# Fitting a minibinder to an Evtepia exonuclease domain protein

A tyrosine sits in a proline-rich loop, surrounded by arginines and lysines. It marks the site studied here, on an exonuclease domain-containing protein from Evtepia. Every structure and binding effect below is computed, not measured.

The target sequence, possibly a single domain: MDVRDKQSLPLSANQHVDFVAIDFETATSDPNSACAVGLAFVVGLRVVATTHHLIQPPGNRYDQGNIHVHGIYPEDTEHAPDFLTVWQELHPLLAGKALIAHNARFDMSVIKASLAAYGDPYVRQYADFKYIDSIAMARDLVPGRKNLAACAQALAIPLTHHHNAECDAVACAQIAIACIQANHCLNLGEFCFSQPHIRIQEVADLALPVAPQPPSQRRKPRVSPAYRPPIRPKEIRPQVSFFDPKHPLYQKAVVFTGELSIDRREAMQRAVNVGAVIKTAVSRKTDFLVVGRQYDGPGGTATVSNKEEKARAILAEGKSNLCLLTEAEFFRLLQGSLHHTLPAEPRAAATKP

The starting minibinder, 93 residues long: MSEFEEKLEIVKEKLEKVLKDIRDEDGNSIIDVDRFKDGDESFFIIRASDFGSLEVYVDEDGDIENMYPSPGFEDFDIDELIKAIDEVLKKYL

Predicted complex (target, then binder):
């Protein structure tokens, strides 16, 4: 049987493997969100086996942009095993072997962050790998851009299902093989010795941008907002059957920036309930920019947000009716959807609508 | 393919060229720009090593309607990125 004609042959844990190319797809931008993994096993500069596994990401939660890239939906992983289950099955095939990935820090961060979510012992036991970045391998062979598609094109490697973890892992393996062959090397070890810019790194040494900690030990940033998944305006539906067309926010494009005194989703909901159209970017079509608190400047002083700077540039062009609102002014404009039961000068006990 | 969709393909290619020179303080850069359509909405996904991605929704007049950053992407130099995107959109749309 010609090994080149079989991409998914079974691989035993005892079979010699020169290196393994790996590719992850992620459900969100969190490194702990793998939803698929592909592997390509290389022996004698040939891909001899491949595998693919779906993984249920934490909470089976997906960002829309990630779905559009790889085509994996929450329904596809609803019953898939979690990362640890998949990785414990794969680890006997990978143990002691060098990993190669295209933009390898990404894939190694997925491994390390996903295992760290279960605890440090899992990282020590299941992430003890050396790795090499195929981008670095291709540095001198591929001019210009070195993303997976560009490298594959430059080296005449087929990439017909880009953003499929198995196909991308195979392409990564073929890029590595082509780099080794173009340098007249017999194997990965010889290639690495001949190429002084190549670093063989260890996953154990990889620094994650934010190390997971128990919540009681984690310091909250006072000036940096904690990440929240972006709120998509189309997901916020009116809670009313009719709008007042005379409301000052009716059919007006509203953008928020900075920290508000109330939850951002609640502010958006209130605006939607009076007929406003929420956007997340400032443009010449923006009617109102609601400016919350911003404390990113030196010494804790307030700074102008990117959205504020864009809004002021648009106003300087002279063709926009864009209006910057303080949070207080925004709440006052909402007044028609919420009645104040108190005088204009609030009593000590009540200031809420 | 509509004239707008042809322009968006040119925009994608120009964004890839323009954005590759933008670096964070650790030297990370934009790796990839992909174009998508979801019903009436056209958008780009801009990927950066170690910062994830930015979804950028554009209308037929070349205005950015919505942007959705992933975790950490808002720590990238957003001012330089937005200016570069706006310049490409203005020139080619």

Each candidate edits the running best and is compared with it. Target residues are identified as such, and all others belong to the binder.

## The sheet and the second helix

Is Glu55 to Lys, in the third strand, a gain, a loss or neutral for binding? It is a large predicted loss. Glu55 forms a salt bridge with target Arg232, whereas the lysine candidate finds no reliable placement. Reversing the charge probably turns attraction into repulsion, and Glu55 stays.

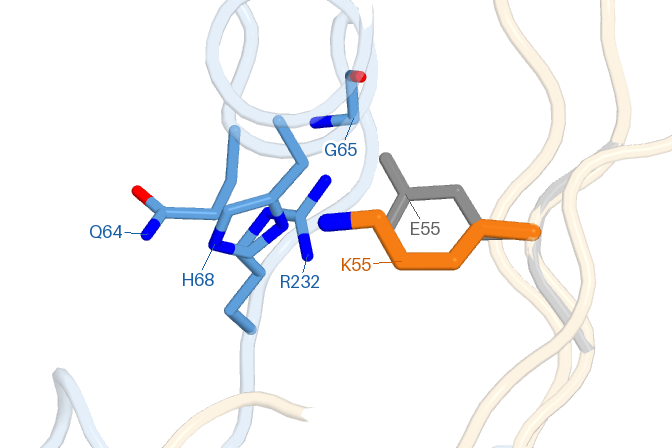
Glu55 to Lys on the earlier pose, with the old side chain gray, the new one orange, and target Gln64, Gly65, His68 and Arg232 blue. Only one of the repeated predictions is pictured each time, with dashes for its possible hydrogen bonds; the text counts only contacts that most of the models share.

What does Asp79 to Asn, in the second helix, do to the interaction? It is predicted to tighten it, and the candidate becomes the running best. Both side chains rest against target Asn306, so that contact does not explain the gain. Removing a negative charge near target Glu309 may help, especially as an amide can donate hydrogen bonds.

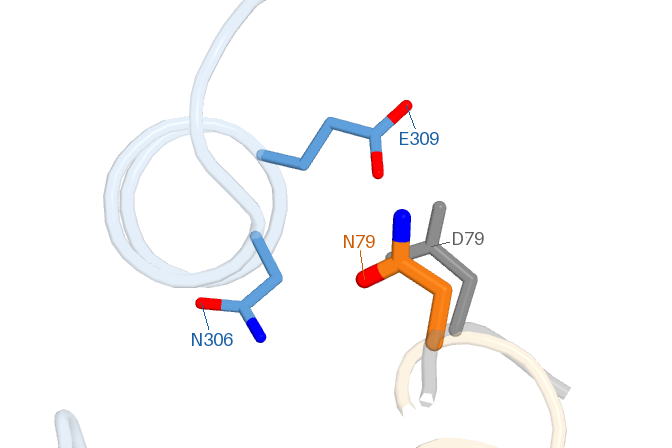
Asp79 to Asn beside target Asn306 and Glu309.

Suppose we introduce Asp38 to Ala in the first strand and Arg47 to Lys in the second: what happens to binding? Predicted binding decreases, and neither edit is kept. Asp38 pairs with target Arg124, and Arg47 hydrogen-bonds to target Tyr122, but neither replacement has a lasting partner. The binder shifts, and Asp34 loses target Gln88 and Tyr122. Either edit could be responsible.

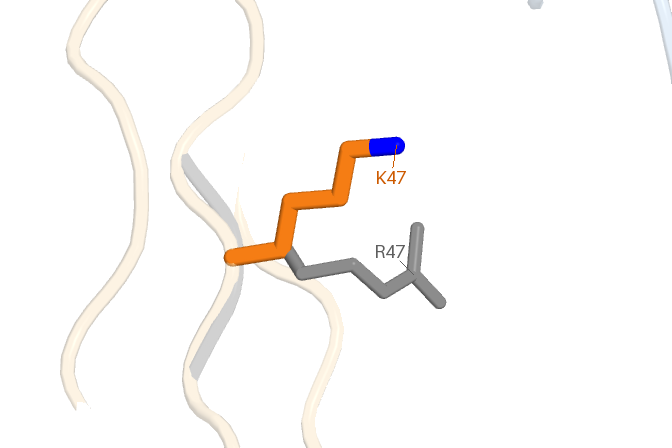
Arg47 to Lys, with no target residue close enough to draw.

## The fourth strand and its neighbours

Would you label Asn66 to Asp a gain, a loss or neutral? The prediction is a large loss, so Asn66 remains. From the fourth strand, it hydrogen-bonds to target Thr280, including the backbone. With aspartate, no convincing complex emerges. Aspartate has a similar shape but lacks the amide's hydrogen-bond donor, which this position probably needs.

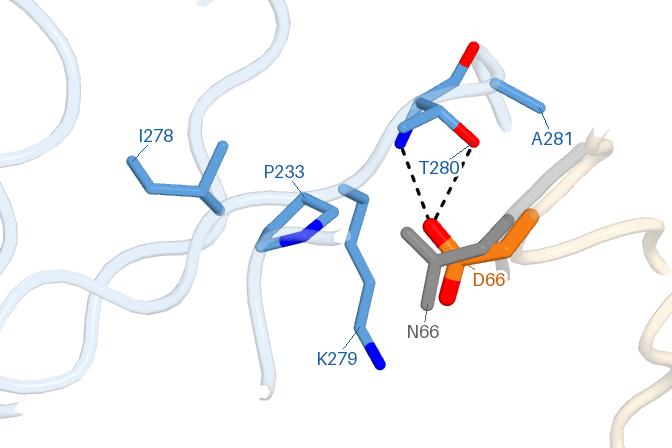
Asn66 to Asp among target Pro233, Ile278, Lys279, Thr280 and Ala281.

What do Ile45 to Leu and Tyr57 to Arg, in the second and third strands, do to the interaction? They greatly loosen it in the model and are dropped. Ile45 lies against target Pro121 and Tyr122, while Leu45, in a shifted pose, meets target Gly65 and Val69. Asp34 again loses its partners. Tyr57 only grazes target Arg232, but Arg57 brings a like charge close to it. Repulsion is plausible, though the edits are not tested separately.

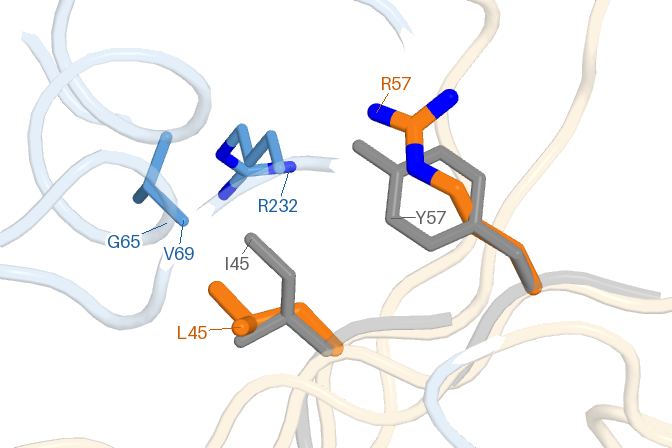
Ile45 to Leu and Tyr57 to Arg, with target Gly65, Val69 and Arg232.

If Asp38 to Gln comes with Ile64 to Gln, what happens to binding? Computed binding falls sharply, leaving the running best unchanged. Asp38 has its salt bridge to target Arg124, and Ile64, just before the fourth strand, leans on target Ala281. The candidate cannot be placed with confidence. Removing the charge, making a hydrophobic contact polar, or both could account for this.

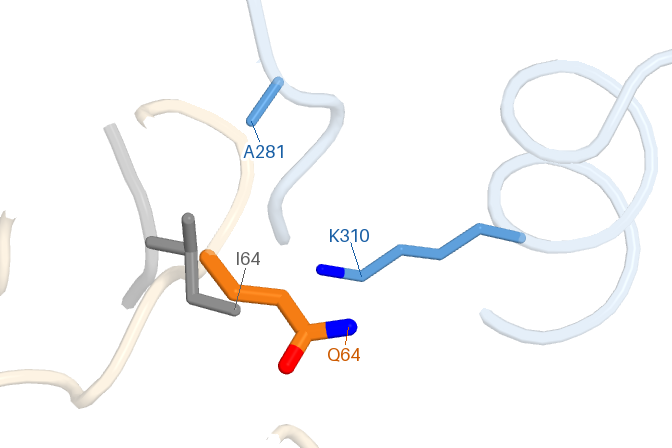
Ile64 to Gln on the earlier pose, near target Ala281 and Lys310.

Does Glu65 to Ile count as a gain, a loss or neutral? It is a predicted loss, and Glu65 stays. This fourth-strand position keeps its backbone hydrogen bond with target Ala281 but gives up a salt bridge to target Lys279. Farther away, Asp34, Asp38 and Phe43 lose their respective contacts with target Gln88, Arg124 and Pro121. The charge seems to add something that backbone pairing alone cannot supply.

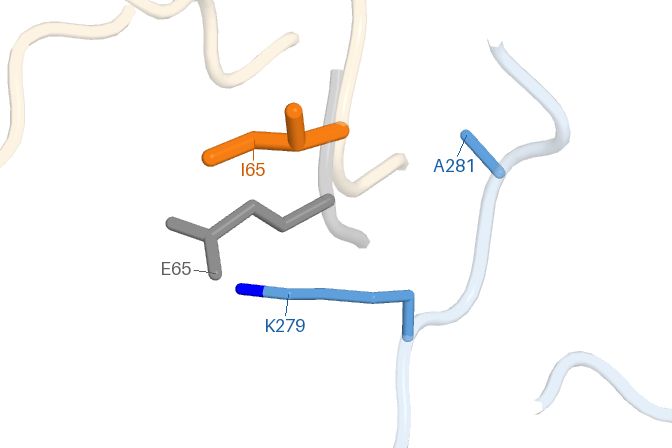
Glu65 to Ile beside target Lys279 and Ala281.

## Around the target's proline-rich loop

How do Gly52 to Ile, in the third strand, and Pro71 to Lys, in a loop, affect the interaction? They are predicted to tighten it, and both are carried forward. Like proline, Lys71 lies against target Tyr227, but it adds a hydrogen bond through its backbone, perhaps because that backbone is freed from the proline ring. Position 52 has no stable contact before or after. As the pose shifts, Phe36 reaches target His68 and Val69, Phe43 also meets that histidine, and Asp34 leaves target Gln88 and Tyr122. Neither edit can take sole credit.

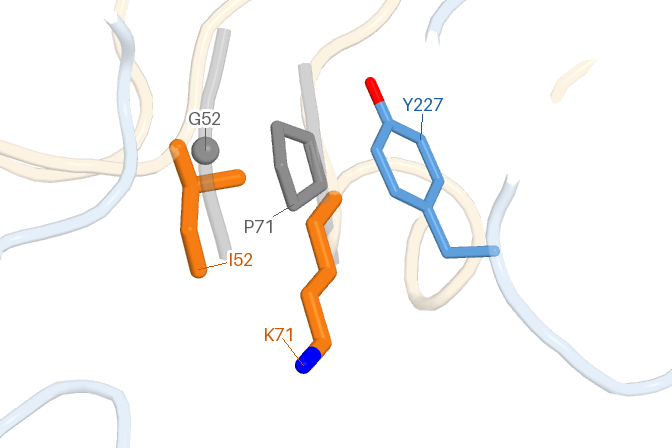
Pro71 to Lys and Gly52 to Ile, with target Tyr227.

Suppose we make Ser49 to Asn in the second strand and Gly72 to Met in a loop: how does binding respond? It drops steeply in the prediction, and both edits are discarded. Neither original residue holds the target steadily. Asn49 merely brushes target Asn103 and Phe106, and Met72 finds no partner. The binder moves, separating Asp50 from target Asn103 and Ile78 from target Asn306, and breaking Asn79's hydrogen bond to target Glu309. The cost may therefore be indirect.

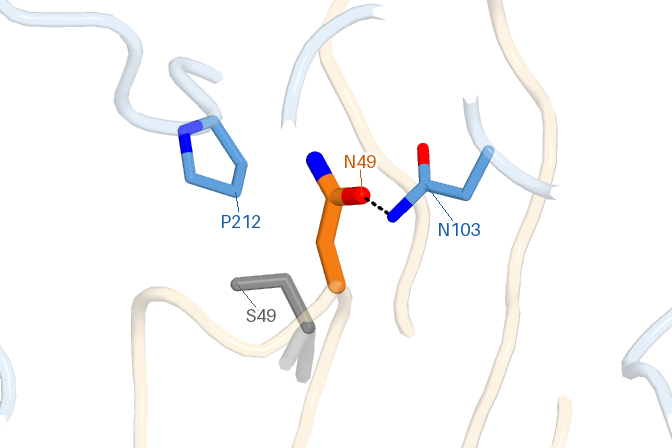
Ser49 to Asn near target Asn103 and Pro212.

## The helices and the first two strands

Are Ile78 to Val and Lys90 to Arg, both in the second helix, a gain, a loss or neutral? Together they are a predicted gain and give the new running best. The smaller Val78 keeps isoleucine's contact with target Asn306. Arg90 just reaches target Glu317, where lysine had no steady partner. The pose adjusts, and Phe36 and Phe43 leave the patch around target His68. These contacts do not clearly explain the improvement.

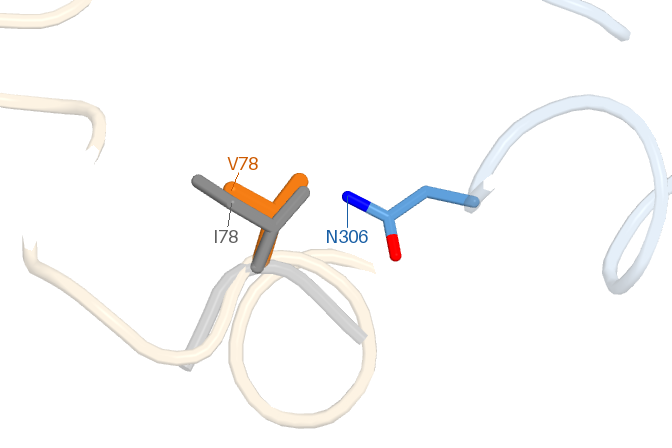
Ile78 to Val beside target Asn306.

What do Val11 to Ala in the first helix and Ala84 to Arg in the second do to the interaction? They are expected to loosen it severely, so neither is kept. Neither original residue has a regular target contact, yet the candidate has no dependable pose. The edits may disturb the binder's own packing.

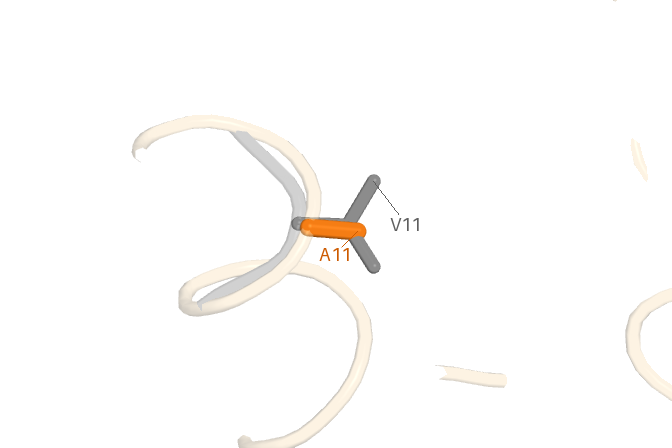
Val11 to Ala on the earlier pose, with no target residue near enough to show.

What happens to binding if Glu16 to Tyr, in the first helix, accompanies Ser49 to Asn? Modelled binding decreases greatly, and the running best stands. Position 16 has no lasting contact in either form. Ser49 by now nestles against target Gln217 and Arg219 and hydrogen-bonds to the latter's backbone. Asn49 keeps none of this, and the binder docks differently. Both candidates containing Asn49 fare badly, which suggests that the larger side chain fits poorly, although each carries another edit.

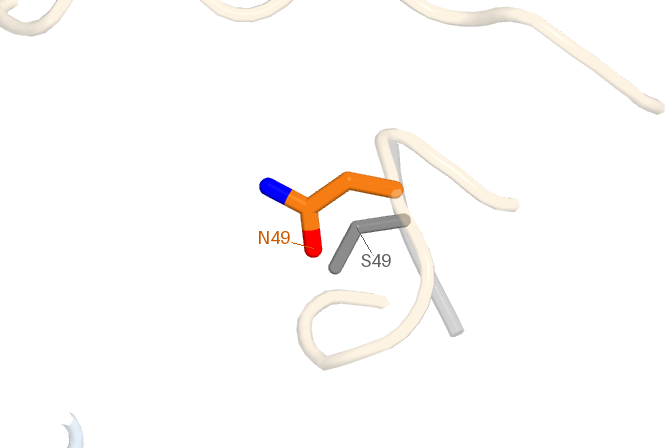
Ser49 to Asn, with no target residue within drawing range.

How would you label Arg35 to Tyr with Phe36 to Tyr, in the first strand: gain, loss or neutral? The pair is a computed loss and is set aside. Position 35 has no steady partner either way. Phe36 lies against target Tyr122, whereas Tyr36 meets target His68 and Val69. The shifted binder also brings Phe43 to target Gly65, and Asp50 to target Asn103 and Phe106. New contacts do not guarantee a better design.

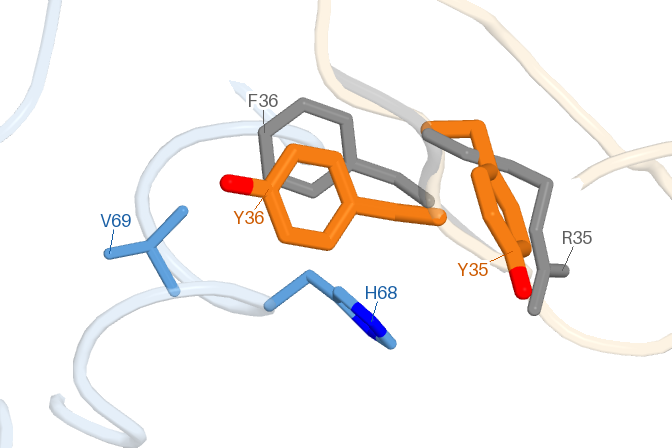
Phe36 to Tyr and Arg35 to Tyr, with target His68 and Val69.

What does Phe36 to Tyr alone do to the interaction? It is predicted to loosen it, so Phe36 stays. The pose shifts, and the contact with target Tyr122 disappears with no stable replacement. Both tyrosine candidates lose this contact, suggesting that the added hydroxyl suits the position poorly.

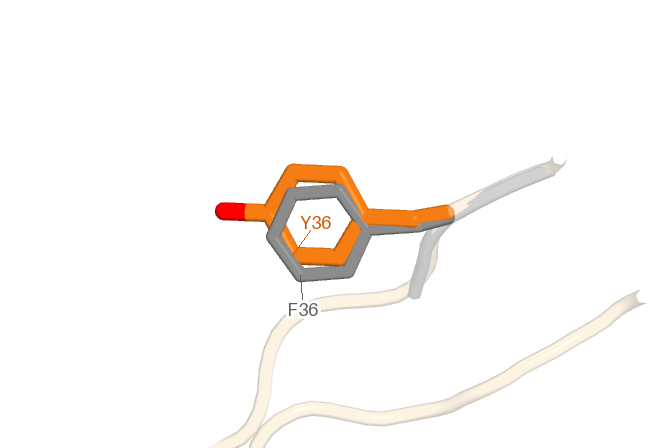
Phe36 to Tyr, with no target residue close enough to appear.

## The whole interface

The best design overall carries Gly52 to Ile, Pro71 to Lys, Ile78 to Val, Asp79 to Asn and Lys90 to Arg. It is predicted to be far better than the start, and its interface is modelled with confidence.

Its sequence: MSEFEEKLEIVKEKLEKVLKDIRDEDGNSIIDVDRFKDGDESFFIIRASDFISLEVYVDEDGDIENMYPSKGFEDFDVNELIKAIDEVLRKYL

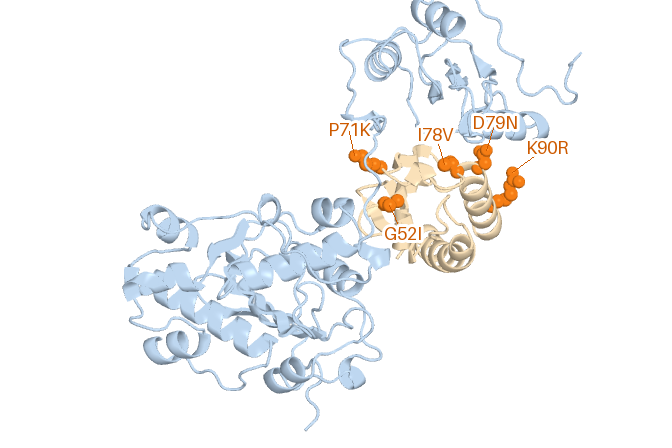
The final complex, with the target pale blue, the binder pale orange and side chains that differ from the start as orange spheres.

The predictions favor acidic side chains facing this basic site. Glu55 pairs with target Arg232 and Glu65 with target Lys279, and replacing either is costly. Untested pairs follow the same pattern, including Glu41 with target Lys234, Asp86 with target Lys310, and the loop of Asp59, Asp61 and Asp63 with target Arg284 and Lys285.

They also favor a fourth strand bonded to target Thr280 and Ala281, and neutral amides over aspartates at binder positions 66 and 79. Nonpolar side chains supply packing: Phe36, Phe43 and Ile45 around target Pro121 and Tyr122, and Ile64 on target Ala281. In the final model, Ile52 lies against target Lys220 and Pro221 while Lys71 holds target Tyr227, though their benefit is known only as a pair.

The predictions argue against positive charge beside target Arg232 and a hydroxyl on Phe36. More tentatively, they discourage replacing Ser49 with asparagine, or treating helix positions as free to change just because they do not touch the target.